Edits to a minibinder against a Pedobacter LuxR-type domain

A phenylalanine on a short helix is the landmark of this site on an HTH luxR-type domain-containing protein from an unclassified Pedobacter. Around it lie mostly hydrophobic side chains and stretches of accessible backbone. The binder has 78 residues, with three helices and a loop between the second and third. All structures and binding effects described here are computed, not measured.

Target sequence: MIYKSKFPLLIFKFNVQEILVLNLISEGLTNQQIGDKIFKSRRTIDGVRVMLLSKSGTKNTAALIAFGFRSGILV

Starting binder: SPEGMTKKEKKAIISRMIDELLEGAALERLSKAQQQRRFQRILQASLLLGVDPALSDAELEEKSRKYGAMAEAHAAAQ

The two are predicted to dock like this:
């Protein structure tokens, strides 16, 4: 019930850091580059990426980016 | 002034913005583009105020029930 396709609840499963990181992933930045940009370690970004995959139910970066656009998180 | 606001007050602002988006969507008052712009505004406000917009599983379920019922009632009245 939470994730009906016509209702924008899914986007509120993600915190600000996850959304920022997802945006930077979609721009083609590596985890190191993302960490440099938002002042976090690469290890922290590795963890955020794992969480993004888990919360989105996707298996890889390409599927994660596609999810980002379908869900409306990405513009 | 943001300097004079408690974390609770900042959270309430973000929560109200979320509810307004969900209500607007449920009542079909917002296009998909408008919903996305409202979401981006919520993200910007969250960053400015230092408050996370993420909802707990319990909050997501509560809002799903509330705005889902609102959407169903709206559709039935059309």
């Amino acid at each position: 019930m939470i994730y009906k396709s016509k209702f924008p609840l899914l986007i509120f499963k993600f915190n600000v850091q996850e959304i920022l990181v997802l945006n930077l992933i979609s721009e083609g930045l590596t985890n190191q580059q993302i960490g440099d940009k938002i002042f976090k370690s690469r290890r922290t970004i590795d963890g955020v990426r794992v969480m993004l995959l888990s919360k989105s139910g996707t298996k890889n970066t390409a599927a994660l980016i596609a999810f980002g656009f379908r869900s409306g998180i990405l513009v | 002034s943001p300097e004079g606001m408690t974390k609770k007050e900042k959270k309430a602002i973000i929560s109200r913005m979320i509810d307004e988006l969900l209500e607007g969507a449920a009542l079909e008052r917002l296009s998909k583009a408008q919903q996305q712009r409202r979401f981006q505004r919520i993200l910007q406000a969250s960053l400015l105020l230092g408050v996370d917009p993420a909802l707990s599983d319990a909050e997501l379920e509560e809002k799903s029930r509330k705005y889902g019922a609102m959407a169903e009632a709206h559709a039935a009245a059309q």

The landmark is target F12, which binder I18, L21, F39, I42 and L55 surround at the start. Edits always refer to the binder. Each trial is built on and compared with the current lead, initially the starting design, and its edits are kept only if it does better.

Trial 1 is A26I + Q36M + L60M. A26 rests against target F7, Q36 touches target V75 and hydrogen-bonds to the L74 backbone, and L60 meets target I2 and L9. The variant underperforms in silico by a wide margin, with no reliable placement on the target. Methionine cannot reproduce the amide's hydrogen bond, though any of the edits could be responsible.

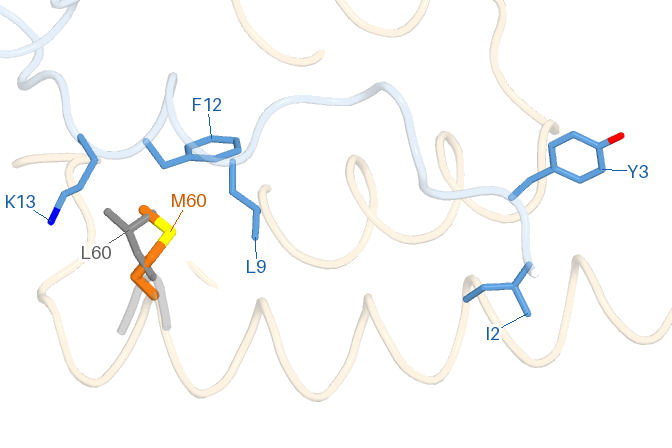
L60M beside target I2, Y3, L9, F12 and K13, with the old side chain gray, the new one orange and target residues blue. Throughout, dashed lines are the polar contacts of just the one model drawn; some don't hold up in repeat predictions, and the text doesn't count them.

Trial 2 makes Q35A + L55I + K63L. Q35 and K63 only graze target P8 and L9, respectively, while loop residue L55 lies against target F12 and shares a backbone hydrogen bond with it. The set is predicted to be strongly deleterious, and its binding mode is unresolved. Isoleucine branches next to the backbone, which might disturb that pairing.

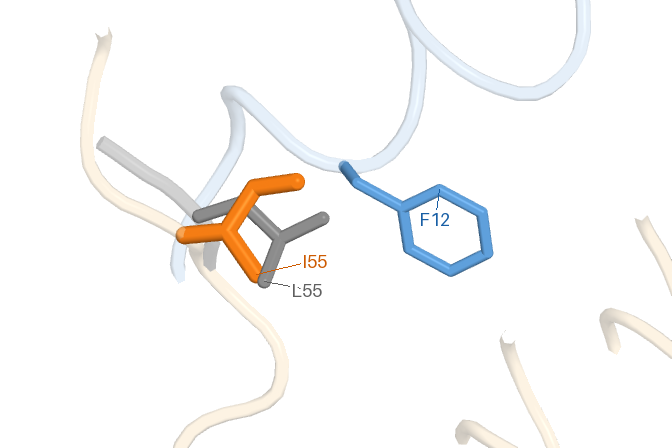
L55I next to target F12.

Trial 3 combines I18M + K32D + Q36M. I18 leans on target F12, K32 skims target K6, and Q36 engages target L74 and V75. The calculation heavily disfavors the variant and settles on no dependable complex. Q36M recurs from trial 1, but a charge reversal and a more flexible neighbor for F12 are also suspects.

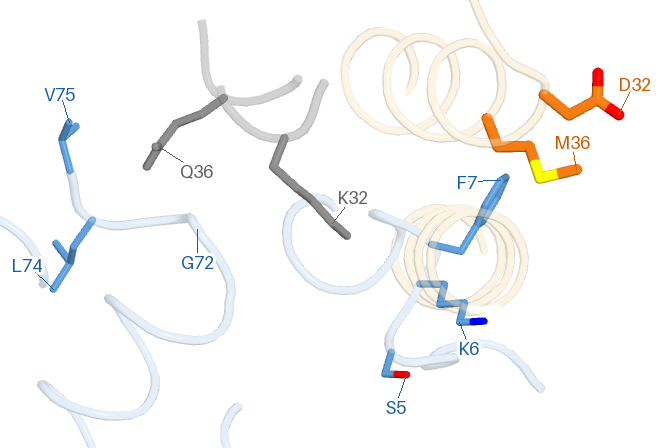
Q36M and K32D overlaid on the earlier design's pose, near target S5, K6, F7, G72, L74 and V75.

Trial 4 introduces D52N + L55F + A58K. D52 touches target N15 and hydrogen-bonds to the V16 backbone, L55 pairs with target F12, and A58 has no lasting contact. This design falls far short in silico, and its docking is uncertain. An aromatic ring at 55 may crowd F12, and asparagine may accept the backbone hydrogen bond less well than aspartate.

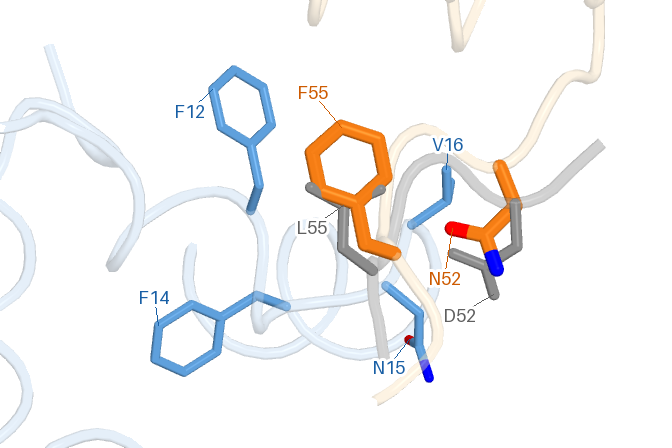
D52N and L55F with target F12, F14, N15 and V16.

Trial 5 tests I18V + A25L + P53A. I18 contacts target F12, A25 brushes target F7 and P8, and P53 sits against target V16. The predicted effect is severely deleterious, leaving no trustworthy geometry. Valine and alanine both offer less hydrophobic surface than the residues they replace, and losing proline may loosen the loop.

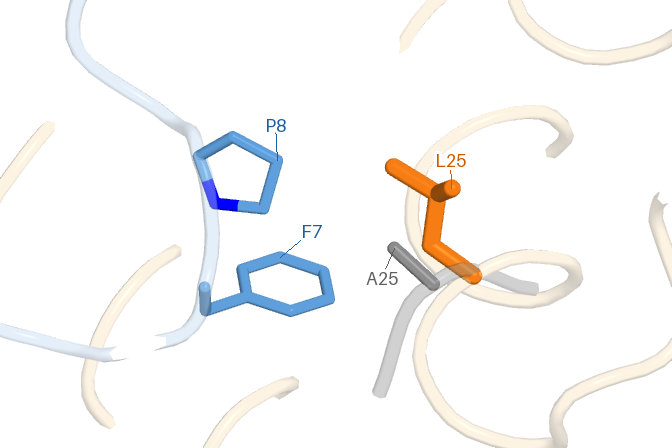
A25L near target F7 and P8.

Trial 6 is I18Y + L21Q + L47F. I18 and L21 both border target F12, and L47 covers target V16. The combination is sharply disfavored by the calculation, which cannot place it reliably. A bulky tyrosine and a polar glutamine plausibly spoil the aliphatic lining around F12.

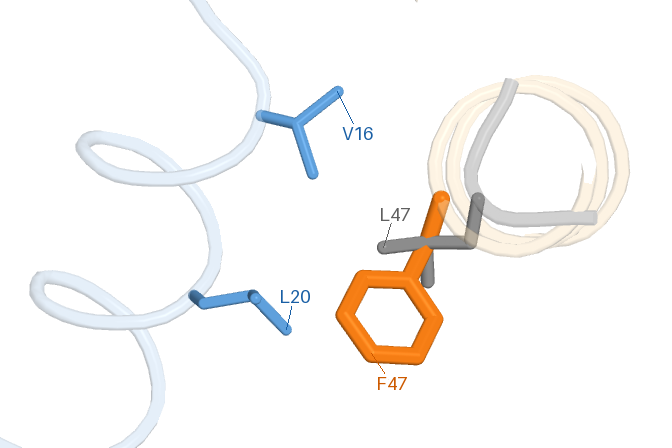
L47F beside target V16 and L20.

Trial 7 alters the third helix with L60V + K63M + E72L. L60 reaches target I2 and L9, K63 grazes L9, and E72 has no regular partner. The variant greatly underperforms in silico, without a credible bound arrangement. Valine may be too short, and replacing charged residues with greasy ones could affect the binder's own fold.

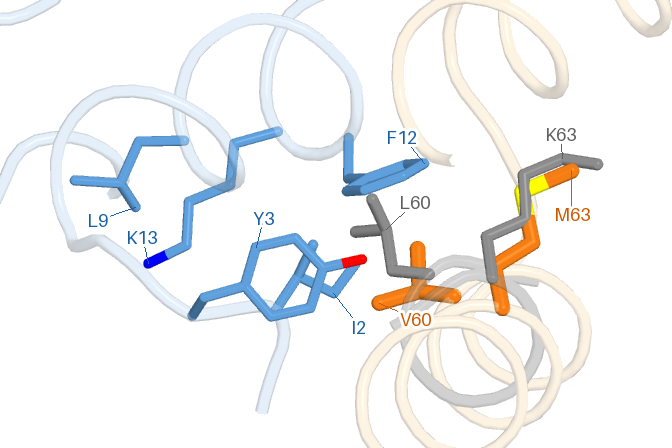
L60V and K63M with target I2, Y3, L9, F12 and K13.

Trial 8 pairs Q36T + D52Q. Q36 engages target L74 and V75, while D52 meets target N15 and the V16 backbone. The pair is predicted to be beneficial and enters the current lead. T36 touches target G72 instead, and Q52 keeps the backbone hydrogen bond while resting against both N15 and V16. Binder A26 loses target F7. The extra contact with V16 may help, though neither edit is tested alone. The hydrogen bond to L74 appears dispensable, which weakens it as an explanation for trials 1 and 3.

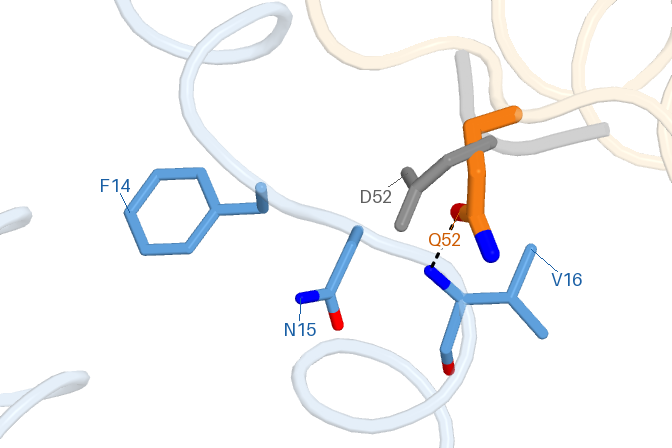
D52Q against target F14, N15 and V16.

Trial 9 applies L60Y + S64V. In the current lead, L60 lies against target L9 and K13, and S64 just reaches L9. The calculation disfavors this pair by a large margin. Y60 keeps those partners and adds target L10, V64 settles against L9, and binder T36 loses target G72. The added contacts do not explain the decline, though extra bulk might shift the binder on the site.

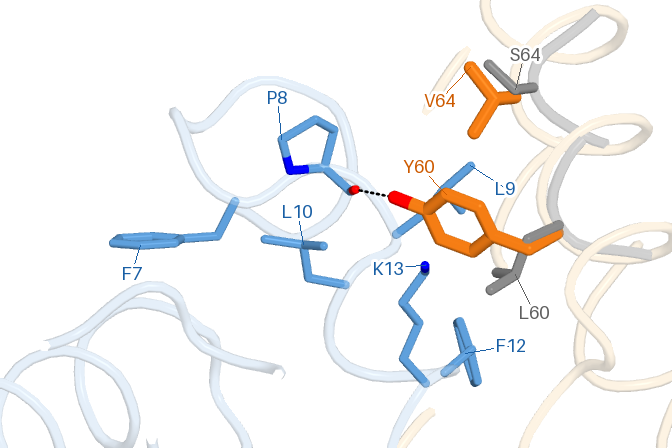
L60Y and S64V among target F7, P8, L9, L10, F12 and K13.

Trial 10 makes A26S + A54T + L55A. A26 now has no persistent contact, A54 touches target N15, and L55 holds target F12 through side chain and backbone. The edits are predicted to be highly deleterious, and no clear binding mode emerges. Alanine can still make a backbone hydrogen bond, so the missing leucine side chain is a plausible cost.

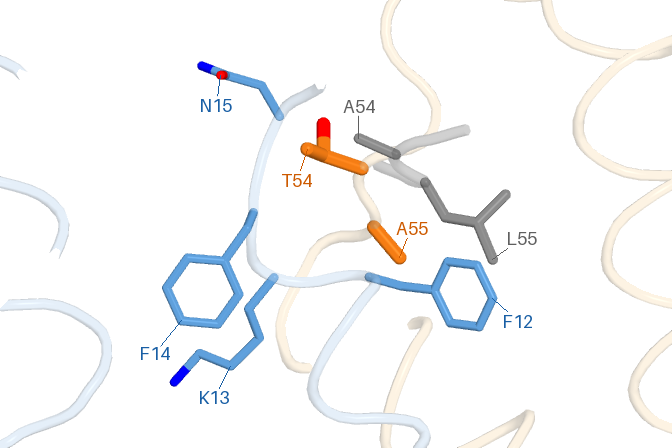
A54T and L55A beside target F12, K13, F14 and N15.

Trial 11 combines L22W + A25Q + Y67F. L22 contacts target P8 and L9, A25 skims target F7 and P8, and Y67 rests on F7. In silico the variant underperforms badly, with its position on the target in doubt. Tryptophan and glutamine may need more room than the first helix has here.

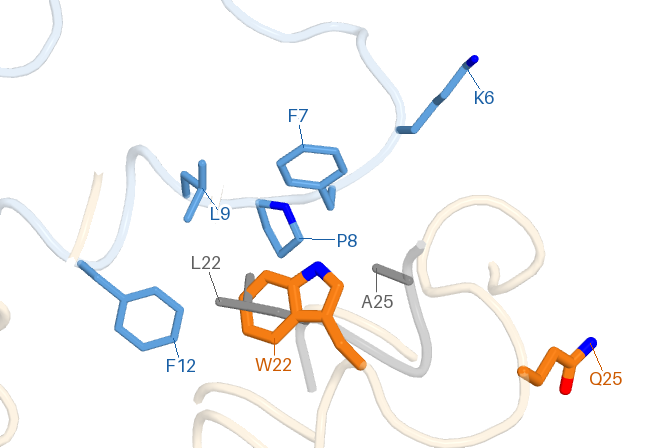
L22W and A25Q overlaid on the earlier design's pose, with target K6, F7, P8, L9 and F12.

Trial 12 introduces I18A + A26R + K32P. I18 flanks target F12, A26 has no steady partner, and K32 now hydrogen-bonds to the backbone of target R70. The calculation strongly disfavors the set and yields no convincing complex. Alanine likely leaves a gap beside F12, while proline cannot make lysine's hydrogen bond and may distort the second helix.

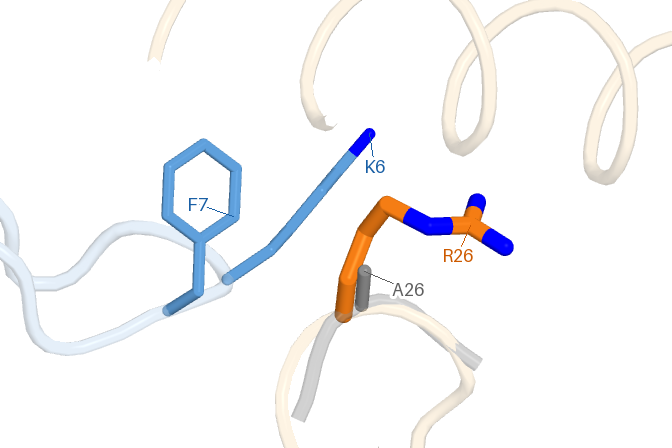
A26R overlaid on the earlier design's pose, near target K6 and F7.

Trial 13 tests A25V + F39Y + Y67R. A25 brushes target F7 and P8, F39 nestles among target I11, F12 and I73, and Y67 meets F7. A large deleterious effect is predicted, with no dependable docking. The new hydroxyl at 39 may lack a partner in these nonpolar surroundings, and arginine removes an aromatic neighbor of F7.

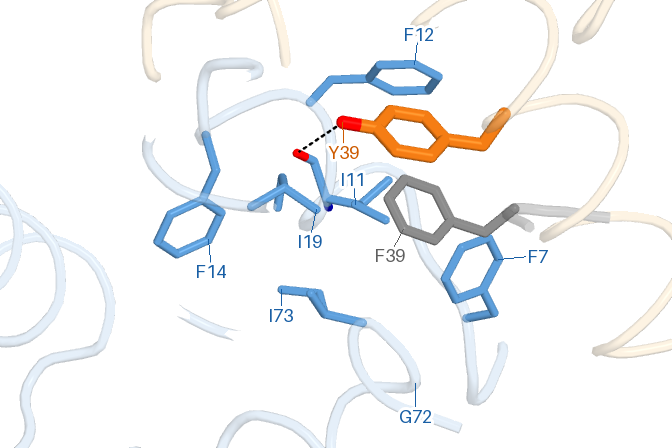
F39Y among target F7, I11, F12, F14, I19, G72 and I73.

Trial 14 is T36Q + P53F + A54Q. T36 touches target G72, P53 target V16, and A54 target N15. The variant outperforms the current lead in silico and replaces it. F53 spans target F12, N15, V16 and I19, while Q54 lies along target F14 and N15 and hydrogen-bonds to the K13 backbone. The restored Q36 meets target V75.

The second helix also changes partners. Binder Q35, F39 and L43 gain target F7, I19 and V16, respectively, while F39 loses target I73 and binder Q40 loses target I73 and V75. The loop's broader hydrophobic coverage and new hydrogen bond probably account for the gain, though the edits cannot be credited separately.

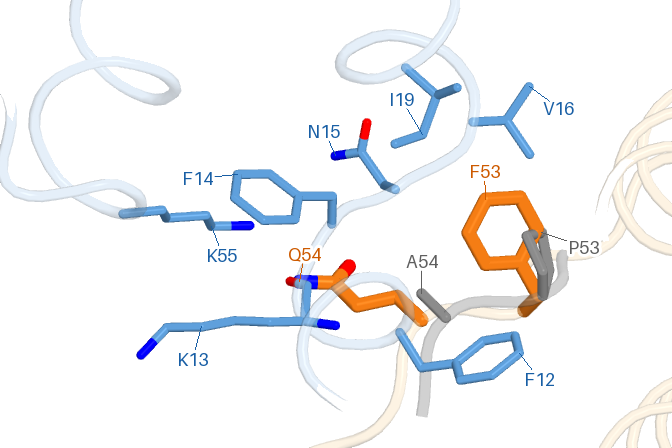
P53F and A54Q with target F12, K13, F14, N15, V16, I19 and K55.

Trial 15 applies I18L + S46W + S64I. I18 adjoins target F12, S46 grazes target V16, and S64 now hydrogen-bonds to the backbone of target M1. The set is heavily disfavored by the calculation, and its bound geometry is unclear. Large hydrophobic residues may not fit where the serines sit, and isoleucine has no hydroxyl to offer M1.

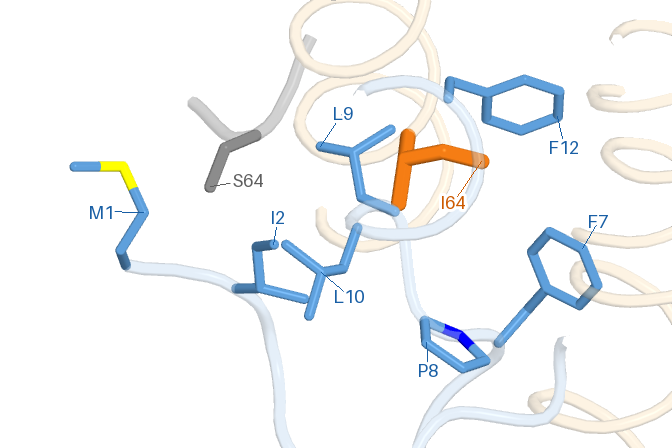
S64I overlaid on the earlier design's pose, with target M1, I2, F7, P8, L9, L10 and F12.

Trial 16 makes L22V + Q52D + E61R. L22 touches target L9, Q52 contacts target N15 and V16 and hydrogen-bonds to the V16 backbone, and E61 has no lasting contact. These edits are predicted to be beneficial and carry into the current lead. V22 and D52 keep the same partners, and R61 makes no steady contact, so the contacts leave the gain unexplained. Aspartate's return cautions against reading trial 8 as a general preference for glutamine.

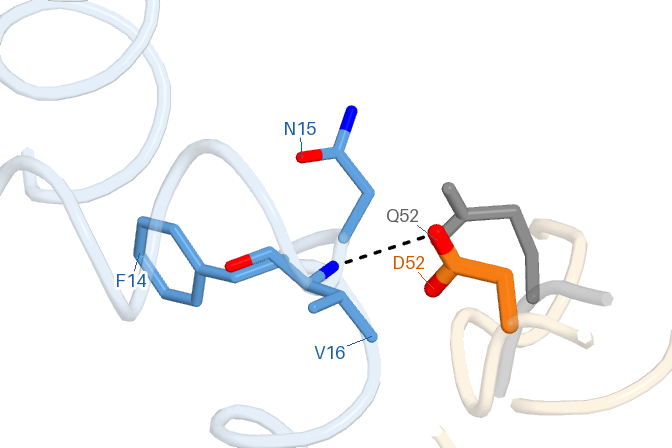
Q52D beside target F14, N15 and V16.

Trial 17 combines K32S + F53K + A71M. Neither K32 nor A71 holds a steady contact, whereas F53 covers target F12, N15, V16 and I19. The variant underperforms dramatically in silico and cannot be placed with confidence. The likeliest cause is a flexible, charged lysine replacing the ring on a largely nonpolar patch.

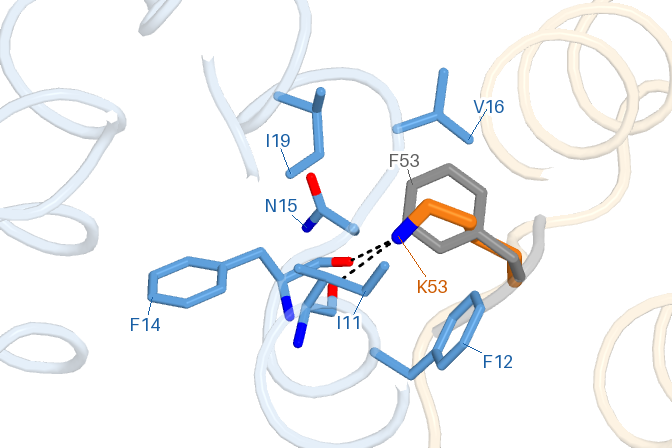
F53K with target I11, F12, F14, N15, V16 and I19.

The best design overall comes from trial 16. It far outperforms the start in silico, with a confidently modelled interface. Its net edits are L22V + P53F + A54Q + E61R, since positions 36 and 52 return to their original residues.

Final binder: SPEGMTKKEKKAIISRMIDELVEGAALERLSKAQQQRRFQRILQASLLLGVDFQLSDAELREKSRKYGAMAEAHAAAQ

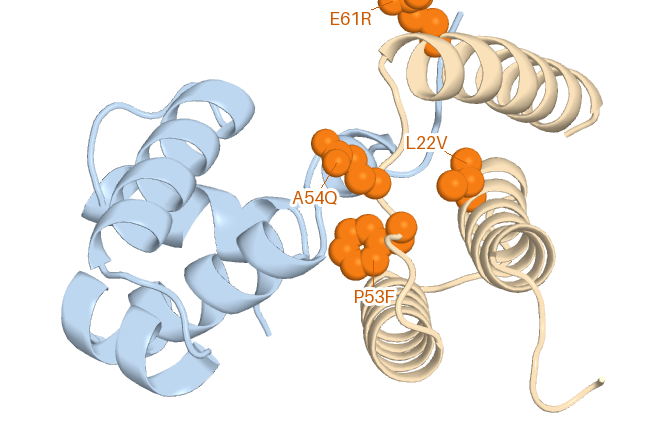
The final complex, with the target pale blue, the binder pale orange and side chains that differ from the start as orange spheres.

The predictions favor a hydrophobic enclosure for target F12, built from binder I18, L21, F39, I42, F53 and L55. Aliphatic L43 and L47 cover target V16, while V22, L60 and K63 meet target L9 and Q36 reaches target V75 at the edge. In the loop, the calculation favors a ring at 53 extending to target I19, together with hydrogen bonds to the target backbone: from aspartate or glutamine at 52 to V16, from Q54 to K13, and from the L55 backbone to F12.

The predictions argue against replacing I18, L55 or L60, since even conservative edits there appear only in strongly disfavored variants. They also caution against added polarity at 21 or 39, lysine at 53, and extra bulk at 22, 25, 46 or 64. Every trial changes several residues at once, so these warnings apply firmly to the combinations and only tentatively to any single edit.